# Designing a minibinder for an enterococcal PTS EIIB domain

The target is a PTS EIIB type-3 domain-containing protein from Enterococcus.

Target sequence: MKKVLWIYSLNVADGGGPIGYAVNTVGILTKERQAKLQGELGPAISLQFISYDITSKAVPAADLIIFNDRDAIYLSEAVKKNGLAISYRDLLIGNEEKIIQMIKAFFELPKN

Starting binder: GIEFFDDEFYEFFGYDPKEMEKNPIIFDQFLELIEELEKIDEEEIEKSDLSEDSKRFLKRAVRMLRRYRREQRQQ

Structure prediction before any mutation:
């Protein structure tokens, strides 16, 4: 089973509660859409959505780290080195099939 | 110049102005969202796989932004 972590939002640890859900694709990347994405990747790929603390030096442990292309300037090269930048525009307009195929292609899984 | 939006626009996207003042990166991310919204037309939204509620939400966001841009050009 492959582990995918999607940095869907950014935070600074001393800023209080989860700020990322309000920033990235506000109201569009709902819990329902997250569950749909997780279901379409099936049991072969474990997809988790995380808020990343940009003051952290830690690199999240995963087989693939996904981040929005507009967030790249806030992320260290260590996080981006083996990551996959996705189009922020694709998130906004709901182009989920393209995103899923990019993830499957990274792991060389069959296209649907 | 510095772009300011009214409270209705921020609240529509679920942003709290007090949190944005406390953490300026939230404001920068909001501006990035605005930049992407300017590239999206309503036909693309209608053709998307978004729910009807999400389509209405995004169309309203695009229309609000177009209103601000028109008003800025007229001043």
């Amino acid at each position: 089973m492959k582990k995918v972590l999607w940095i869907y939002s950014l935070n600074v640890a001393d800023g209080g509660g989860p700020i990322g859900y309000a920033v990235n694709t506000v109201g569009i990347l709902t819990k329902e859409r997250q569950a749909k994405l997780q279901g379409e990747l099936g049991p072969a790929i474990s997809l988790q959505f995380i808020s990343y603390d940009i003051t952290s030096k830690a690199v999240p442990a995963a087989d693939l780290i996904i981040f929005n292309d507009r967030d790249a300037i806030y992320l260290s090269e260590a996080v981006k080195k083996n990551g996959l930048a996705i189009s922020y525009r694709d998130l906004l307009i709901g182009n989920e099939e393209k995103i899923i195929q990019m993830i499957k292609a990274f792991f060389e899984l069959p296209k649907n | 110049g510095i772009e300011f939006f009214d409270d209705e626009f921020y609240e529509f996207f679920g942003y709290d102005p007090k949190e944005m003042e406390k953490n300026p990166i939230i404001f920068d991310q909001f501006l990035e969202l605005i930049e992407e919204l300017e590239k999206i037309d309503e036909e693309e939204i209608e053709k998307s796989d978004l729910s009807e509620d999400s389509k209405r939400f995004l169309k309203r966001a695009v229309r609000m932004l177009r209103r601000y841009r028109r008003e800025q050009r007229q001043q």

All structures and binding effects here come from computation, not measurement.

## Round 1

Problem: Relative to the starting design, our first baseline, is the p.Glu44Arg variant predicted to be a tighter or a looser binder?

Solution: Looser, by prediction. The mutation reverses a charge in the binder's fourth helix. Neither version settles convincingly on the target, so contacts cannot explain the loss. Glu44 stays.

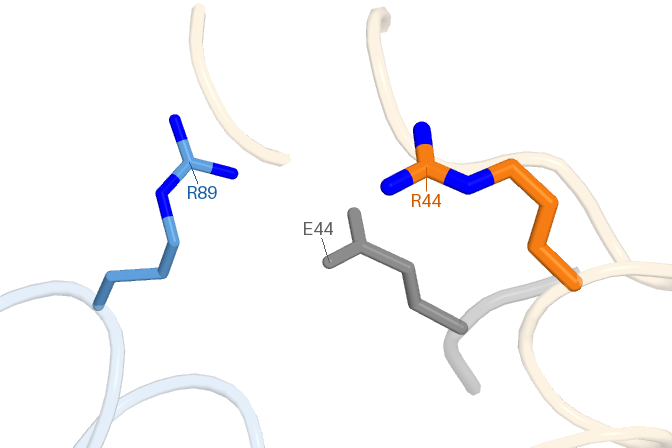
The p.Glu44Arg site with target Arg89, showing the old side chain in gray, the new one in orange and target residues in blue. Each close-up shows one of several predicted models, with close polar atoms joined by dashes; only those that persist from model to model count as bonds in the text.

## Round 2

Problem: Is the interaction with the target likely to be reinforced by p.Leu33Glu?

Solution: No, it is likely undermined. A hydrophobic side chain in the binder's third helix becomes an acid, which is generally costly to bury. Placement remains uncertain, however, so that explanation is a guess. Leu33 stays.

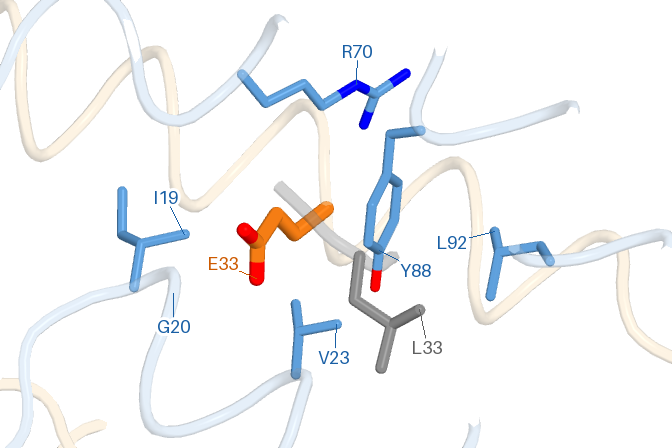
The p.Leu33Glu site with target Ile19, Val23, Arg70, Tyr88 and Leu92.

## Round 3

Problem: After p.Glu32Tyr + p.Ser48Glu, is the binder expected to attach better than before?

Solution: No, it is expected to attach less well. The binder's third helix gains an aromatic ring and a loop gains an acid, but there is still no reliable binding geometry to interpret. Both mutations are dropped.

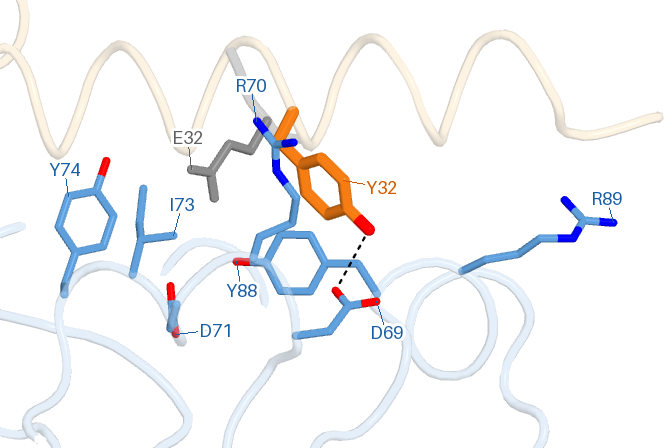
The p.Glu32Tyr site with target Arg70, Asp71, Tyr74 and Tyr88.

## Round 4

Problem: Does the p.Tyr15Trp variant bind the target more tightly than the baseline in the model?

Solution: No, predicted binding is essentially unchanged. The larger ring in this binder loop finds no consistent partner on the target, which may be why it adds nothing. Tyr15 stays.

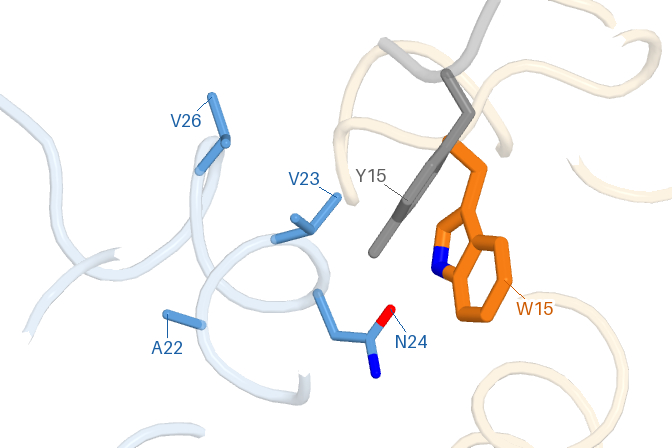
The p.Tyr15Trp site with target Ala22, Val23, Asn24 and Val26.

## Round 5

Problem: Does p.Asp49Glu bring about stronger predicted binding than the baseline's?

Solution: Yes, stronger binding is predicted. Where placement was uncertain, the binder's lengthened loop residue now grazes target Ile93, Gly94 and Glu97. The charge is the same, so extra reach may matter, though such faint contacts explain little. This variant becomes the baseline.

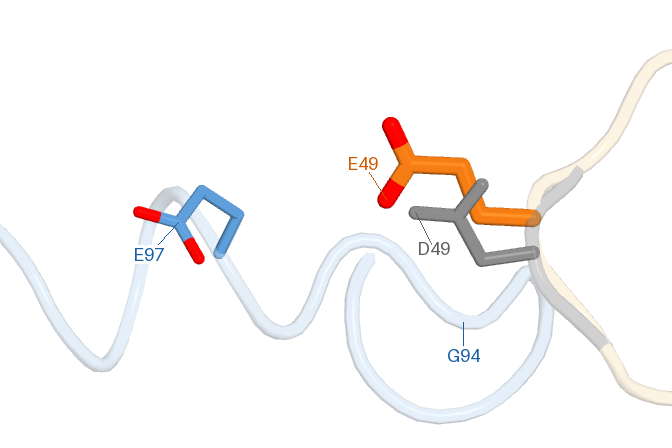
The p.Asp49Glu site with target Gly94 and Glu97.

## Round 6

Problem: Is the p.Ile26Ala + p.Ser54Glu variant modelled as a tighter or a looser binder than the baseline?

Solution: Tighter, in the model. In the binder's third helix, Ile26 had no steady partner, whereas the smaller Ala26 rests against target Ile19. In its fifth helix, Glu54 brushes target Gly27 and Arg33 as serine did, and also Val26.

Alanine may allow a closer approach, and an acid should suit the positive Arg33, but their contributions cannot be separated. Both are carried forward.

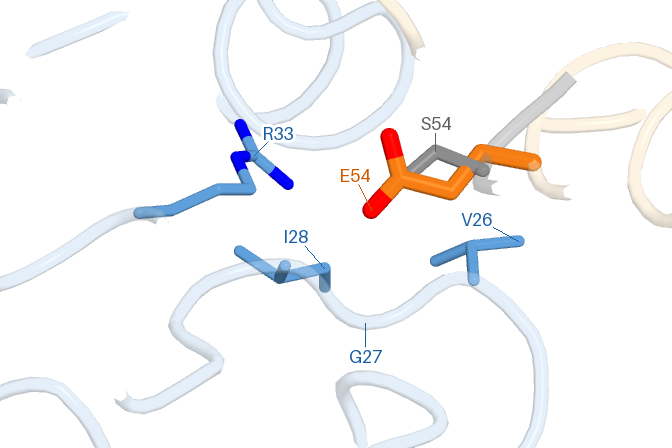
The p.Ser54Glu site with target Val26, Gly27, Ile28 and Arg33.

## Round 7

Problem: Is p.Gln29Arg + p.Glu32Val likely to reinforce the interaction?

Solution: Yes, it is likely reinforced. Both positions lie in the binder's third helix. Gln29 hydrogen-bonded to target Asp71; Arg29 forms a salt bridge with it, still touching target Leu10 and Tyr74 but leaving Ile19. Binder Glu32 hydrogen-bonded to Tyr74 but put a negative charge near Asp71. Val32 gives up that bond, removes the repulsion and lies against target Arg70 and Tyr88.

Together, the mutations plausibly offer Asp71 a better charge match. Both join the baseline.

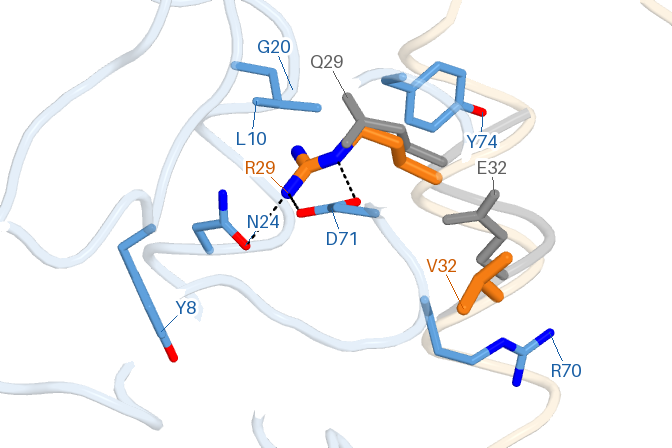
The p.Gln29Arg and p.Glu32Val sites with target Leu10, Arg70, Asp71 and Tyr74.

## Round 8

Problem: With p.Phe12Tyr, is the binder expected to attach better than before?

Solution: Yes, it is expected to attach far better. Phe12, in the binder's first helix, made no lasting contact. Tyr12, with its added hydroxyl, hydrogen-bonds to target Asn24 and packs against Asn24 and Thr25.

The binder also shifts. Its Phe13 and Gly14 form backbone hydrogen bonds with target Tyr21 and Gly20, respectively, and its Tyr15 meets target Ile19, while binder residues 23 to 25 lose some packing. The tyrosine appears to anchor this stretch along the target's loop. This is the new baseline.

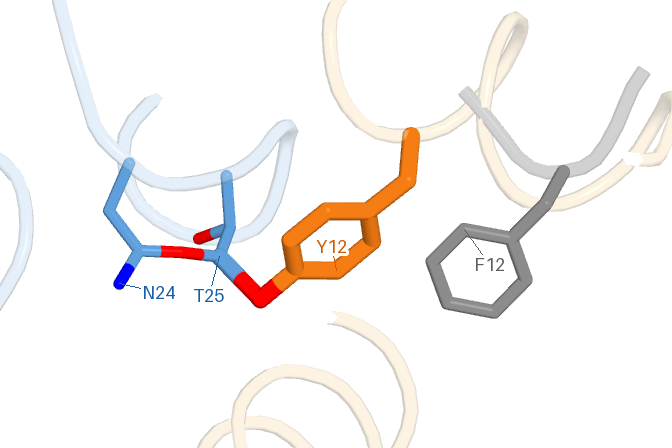
The p.Phe12Tyr site with target Asn24 and Thr25, the old binder overlaid on the new pose.

## Round 9

Problem: Does the p.Tyr12Phe + p.Glu54Ser variant bind more tightly than the baseline in the model?

Solution: No, predicted binding is far weaker. Binder Phe12 loses hold of target Asn24 and Thr25, the pose shifts, and the neighboring backbone bonds vanish. In the baseline, binder Glu54 packs against Thr25 and forms a salt bridge with target Arg33; Ser54 merely grazes target Gly27. Round 8 suggests that losing the hydroxyl accounts for much of the damage. Neither reversion is kept.

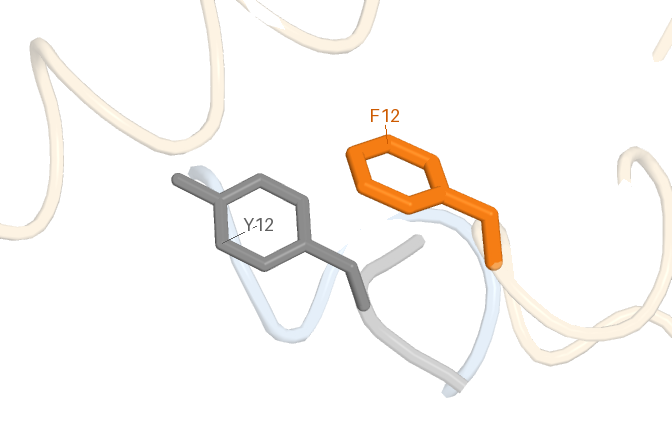
The p.Tyr12Phe site, with the old binder overlaid on the new pose and no target residue near enough to draw.

## Round 10

Problem: Does p.Arg29Tyr + p.Leu50Ser strengthen predicted binding?

Solution: No, predicted binding weakens greatly. Binder Tyr29 still touches target Leu10 and Tyr74, but reduces the Asp71 salt bridge to a hydrogen bond and loses arginine's bonds to the backbone of target Ile19 and Gly20. In the binder's loop, Leu50 packed against target Ile93 and Gly94, which the small, polar serine hardly reaches. Binder Tyr12 also releases target Asn24. Either mutation could be responsible, and both are discarded.

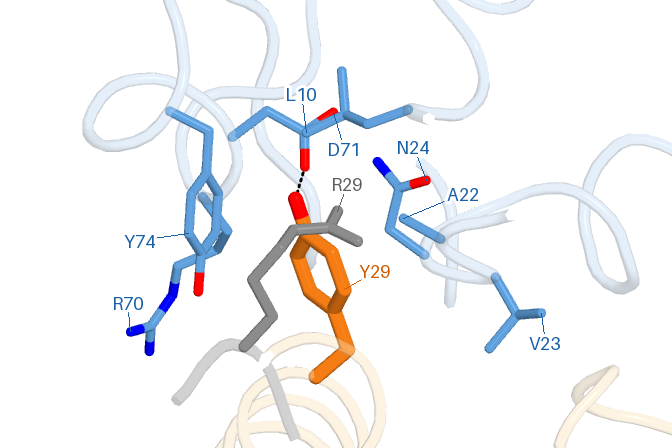
The p.Arg29Tyr site with target Leu10, Asn24, Asp71 and Tyr74.

## Round 11

Problem: Relative to the baseline, is the p.Glu11Gln variant predicted to bind more tightly or more loosely?

Solution: Neither; predicted affinity roughly matches the baseline. Acid and amide alike only skim target Tyr21 from the binder's first helix, so this charge seems to matter little. Glu11 stays.

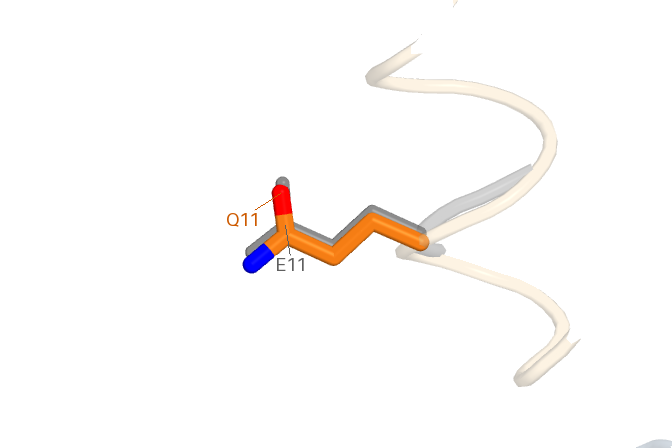
The p.Glu11Gln site, with no target residue near enough to draw.

## Round 12

Problem: Is the interaction likely to be reinforced by p.Tyr12Asp + p.Leu37Ile?

Solution: No, it is likely severely undermined. Binder Asp12 keeps none of tyrosine's contacts with target Asn24 and Thr25, and the adjacent backbone bonds disappear. At binder position 37, in the third helix, either side chain just brushes target Leu92. Position 12 is therefore the likelier cause: aspartate can accept hydrogen bonds but lacks tyrosine's reach and ring. The baseline stands.

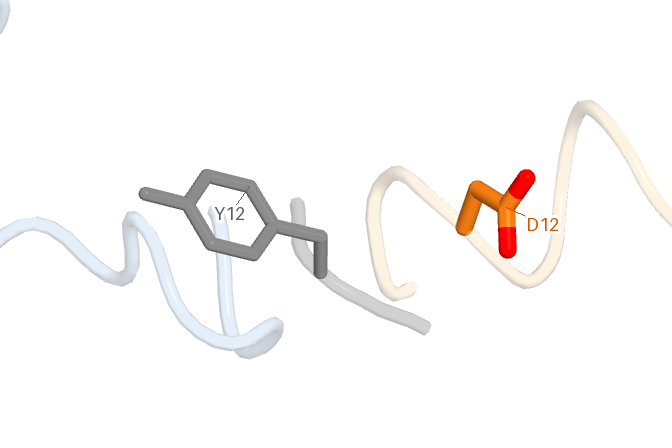
The p.Tyr12Asp site, with the old binder overlaid on the new pose and no target residue near enough to draw.

## Round 13

Problem: After p.Asn23Pro + p.Leu50Lys, is the binder expected to attach better?

Solution: No, it is expected to attach far less well. Both mutations are in binder loops. Asn23 grazed target Val12 and Ile19, whereas Pro23 packs against Val12 and Tyr21. Lys50 retains leucine's contact with target Ile93 and bonds to the backbone of target Leu91, but brings positive charge near target Arg33.

The pose shifts: binder Phe13 and Gly14 now pair with target Val23 and Ala22, and binder Tyr12 loses target Asn24. Charge repulsion, proline's rigidity or both may be to blame. Neither mutation is kept.

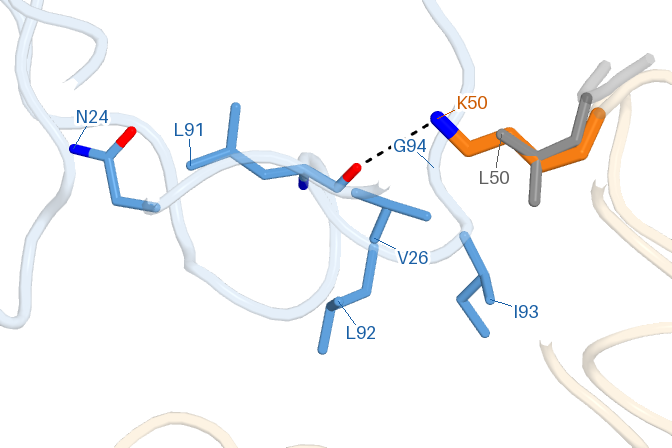
The p.Leu50Lys site with target Leu91, Leu92, Ile93 and Gly94.

## Round 14

Problem: Does the p.Val32Phe variant bind more tightly than the baseline in the model?

Solution: No, predicted binding is weaker. Binder Phe32 keeps valine's contacts with target Arg70 and Tyr88 and adds Ile73. Yet binder Tyr15 leaves target Ile19 to hydrogen-bond with Tyr88, and the backbone bonds to target Gly20 and Tyr21 are lost. The bulky ring may gain local packing at the expense of the wider fit. Val32 stays.

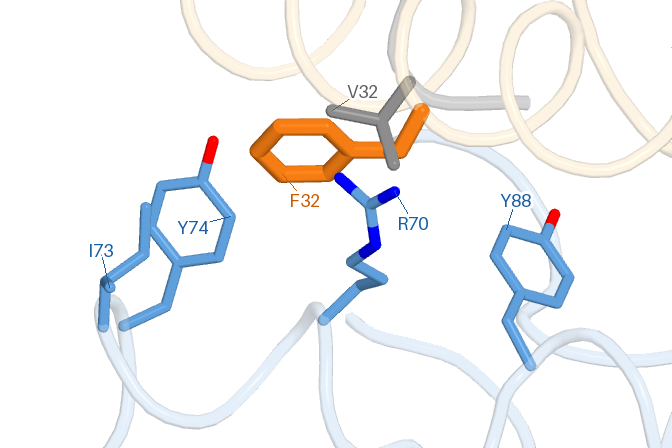
The p.Val32Phe site with target Arg70, Ile73, Tyr74 and Tyr88.

## Round 15

Problem: Does p.Phe13Glu + p.Glu54Arg bring about stronger predicted binding?

Solution: No, predicted binding weakens sharply. Binder Glu13 touches target Val23 and no longer bonds to the backbone of target Tyr21. Binder Arg54 also meets Val23, giving up glutamate's Thr25 contact and Arg33 salt bridge on the target. Binder Tyr12 loses target Asn24 too.

Reversing the charge facing Arg33 is a plausible cause. Glutamate at 13 could contribute indirectly, since side chains influence how a backbone sits. Both are dropped.

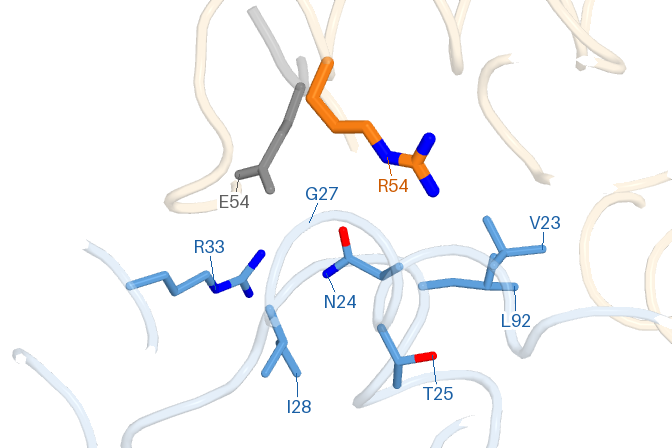
The p.Glu54Arg site with target Val23, Thr25, Arg33 and Leu92.

## Round 16

Problem: Is the p.Tyr12Leu variant modelled as a tighter or a looser binder than the baseline?

Solution: Far looser, in the model. Binder Leu12 has no stable contact with target Asn24 or Thr25. The pose shifts, losing the backbone bonds to target Gly20 and Tyr21. Taken with phenylalanine and aspartate, this suggests that the site needs both long reach and a hydrogen-bonding tip. Tyr12 stays.

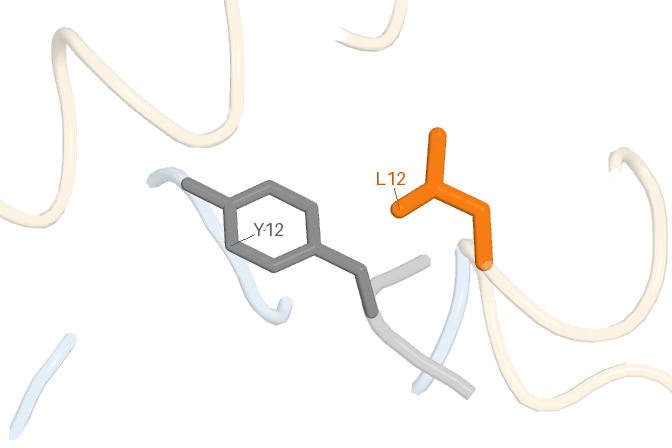
The p.Tyr12Leu site, with the old binder overlaid on the new pose and no target residue near enough to draw.

## What the predictions favor

The best design comes from round 8 and carries p.Phe12Tyr + p.Ile26Ala + p.Gln29Arg + p.Glu32Val + p.Asp49Glu + p.Ser54Glu. It has a confidently modelled interface and is predicted to bind far better than the start.

Final binder: GIEFFDDEFYEYFGYDPKEMEKNPIAFDRFLVLIEELEKIDEEEIEKSELSEDEKRFLKRAVRMLRRYRREQRQQ

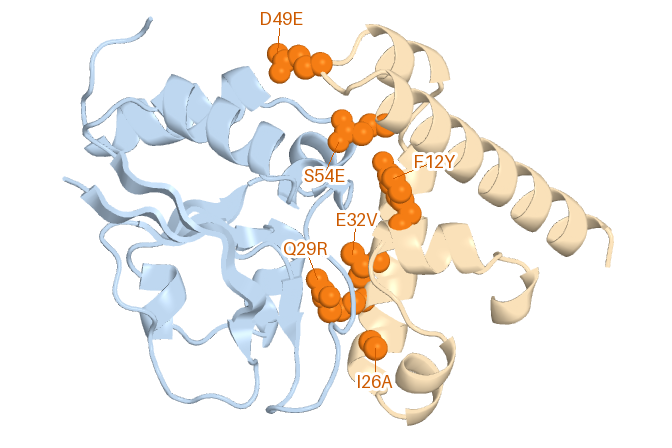
The final complex, with the target pale blue, the binder pale orange and side chains that differ from the start as orange spheres.

The predictions most clearly favor tyrosine at binder position 12, bonded to target Asn24, with binder residues 13 and 14 pairing backbone to backbone with target Tyr21 and Gly20.

They also favor complementary charges: binder Arg29 against target Asp71 and binder Glu54 against target Arg33, although neither was tested alone. Binder Glu35 and Glu36 pair with target Arg70, and binder Glu44 with target Arg89. Glutamate outperforms aspartate at binder position 49, where it bonds to the backbone of target Glu96 and Glu97.

Nonpolar side chains supply the packing. Compact ones suit binder positions 26, against target Ile19, and 32, against target Arg70 and Tyr88. Binder Leu33, Ile40, Ile45 and Leu50 cover the target's Tyr88, Leu92 and Ile93.

The predictions discourage replacing binder Tyr12, putting a large ring at 32, an acid at 33 or arginine at 44. Paired mutations also caution against polar residues at 50 and positive charge near target Arg33. A new local contact seems a poor trade if it loosens the binder's hold on the target loop from Ile19 to Thr25.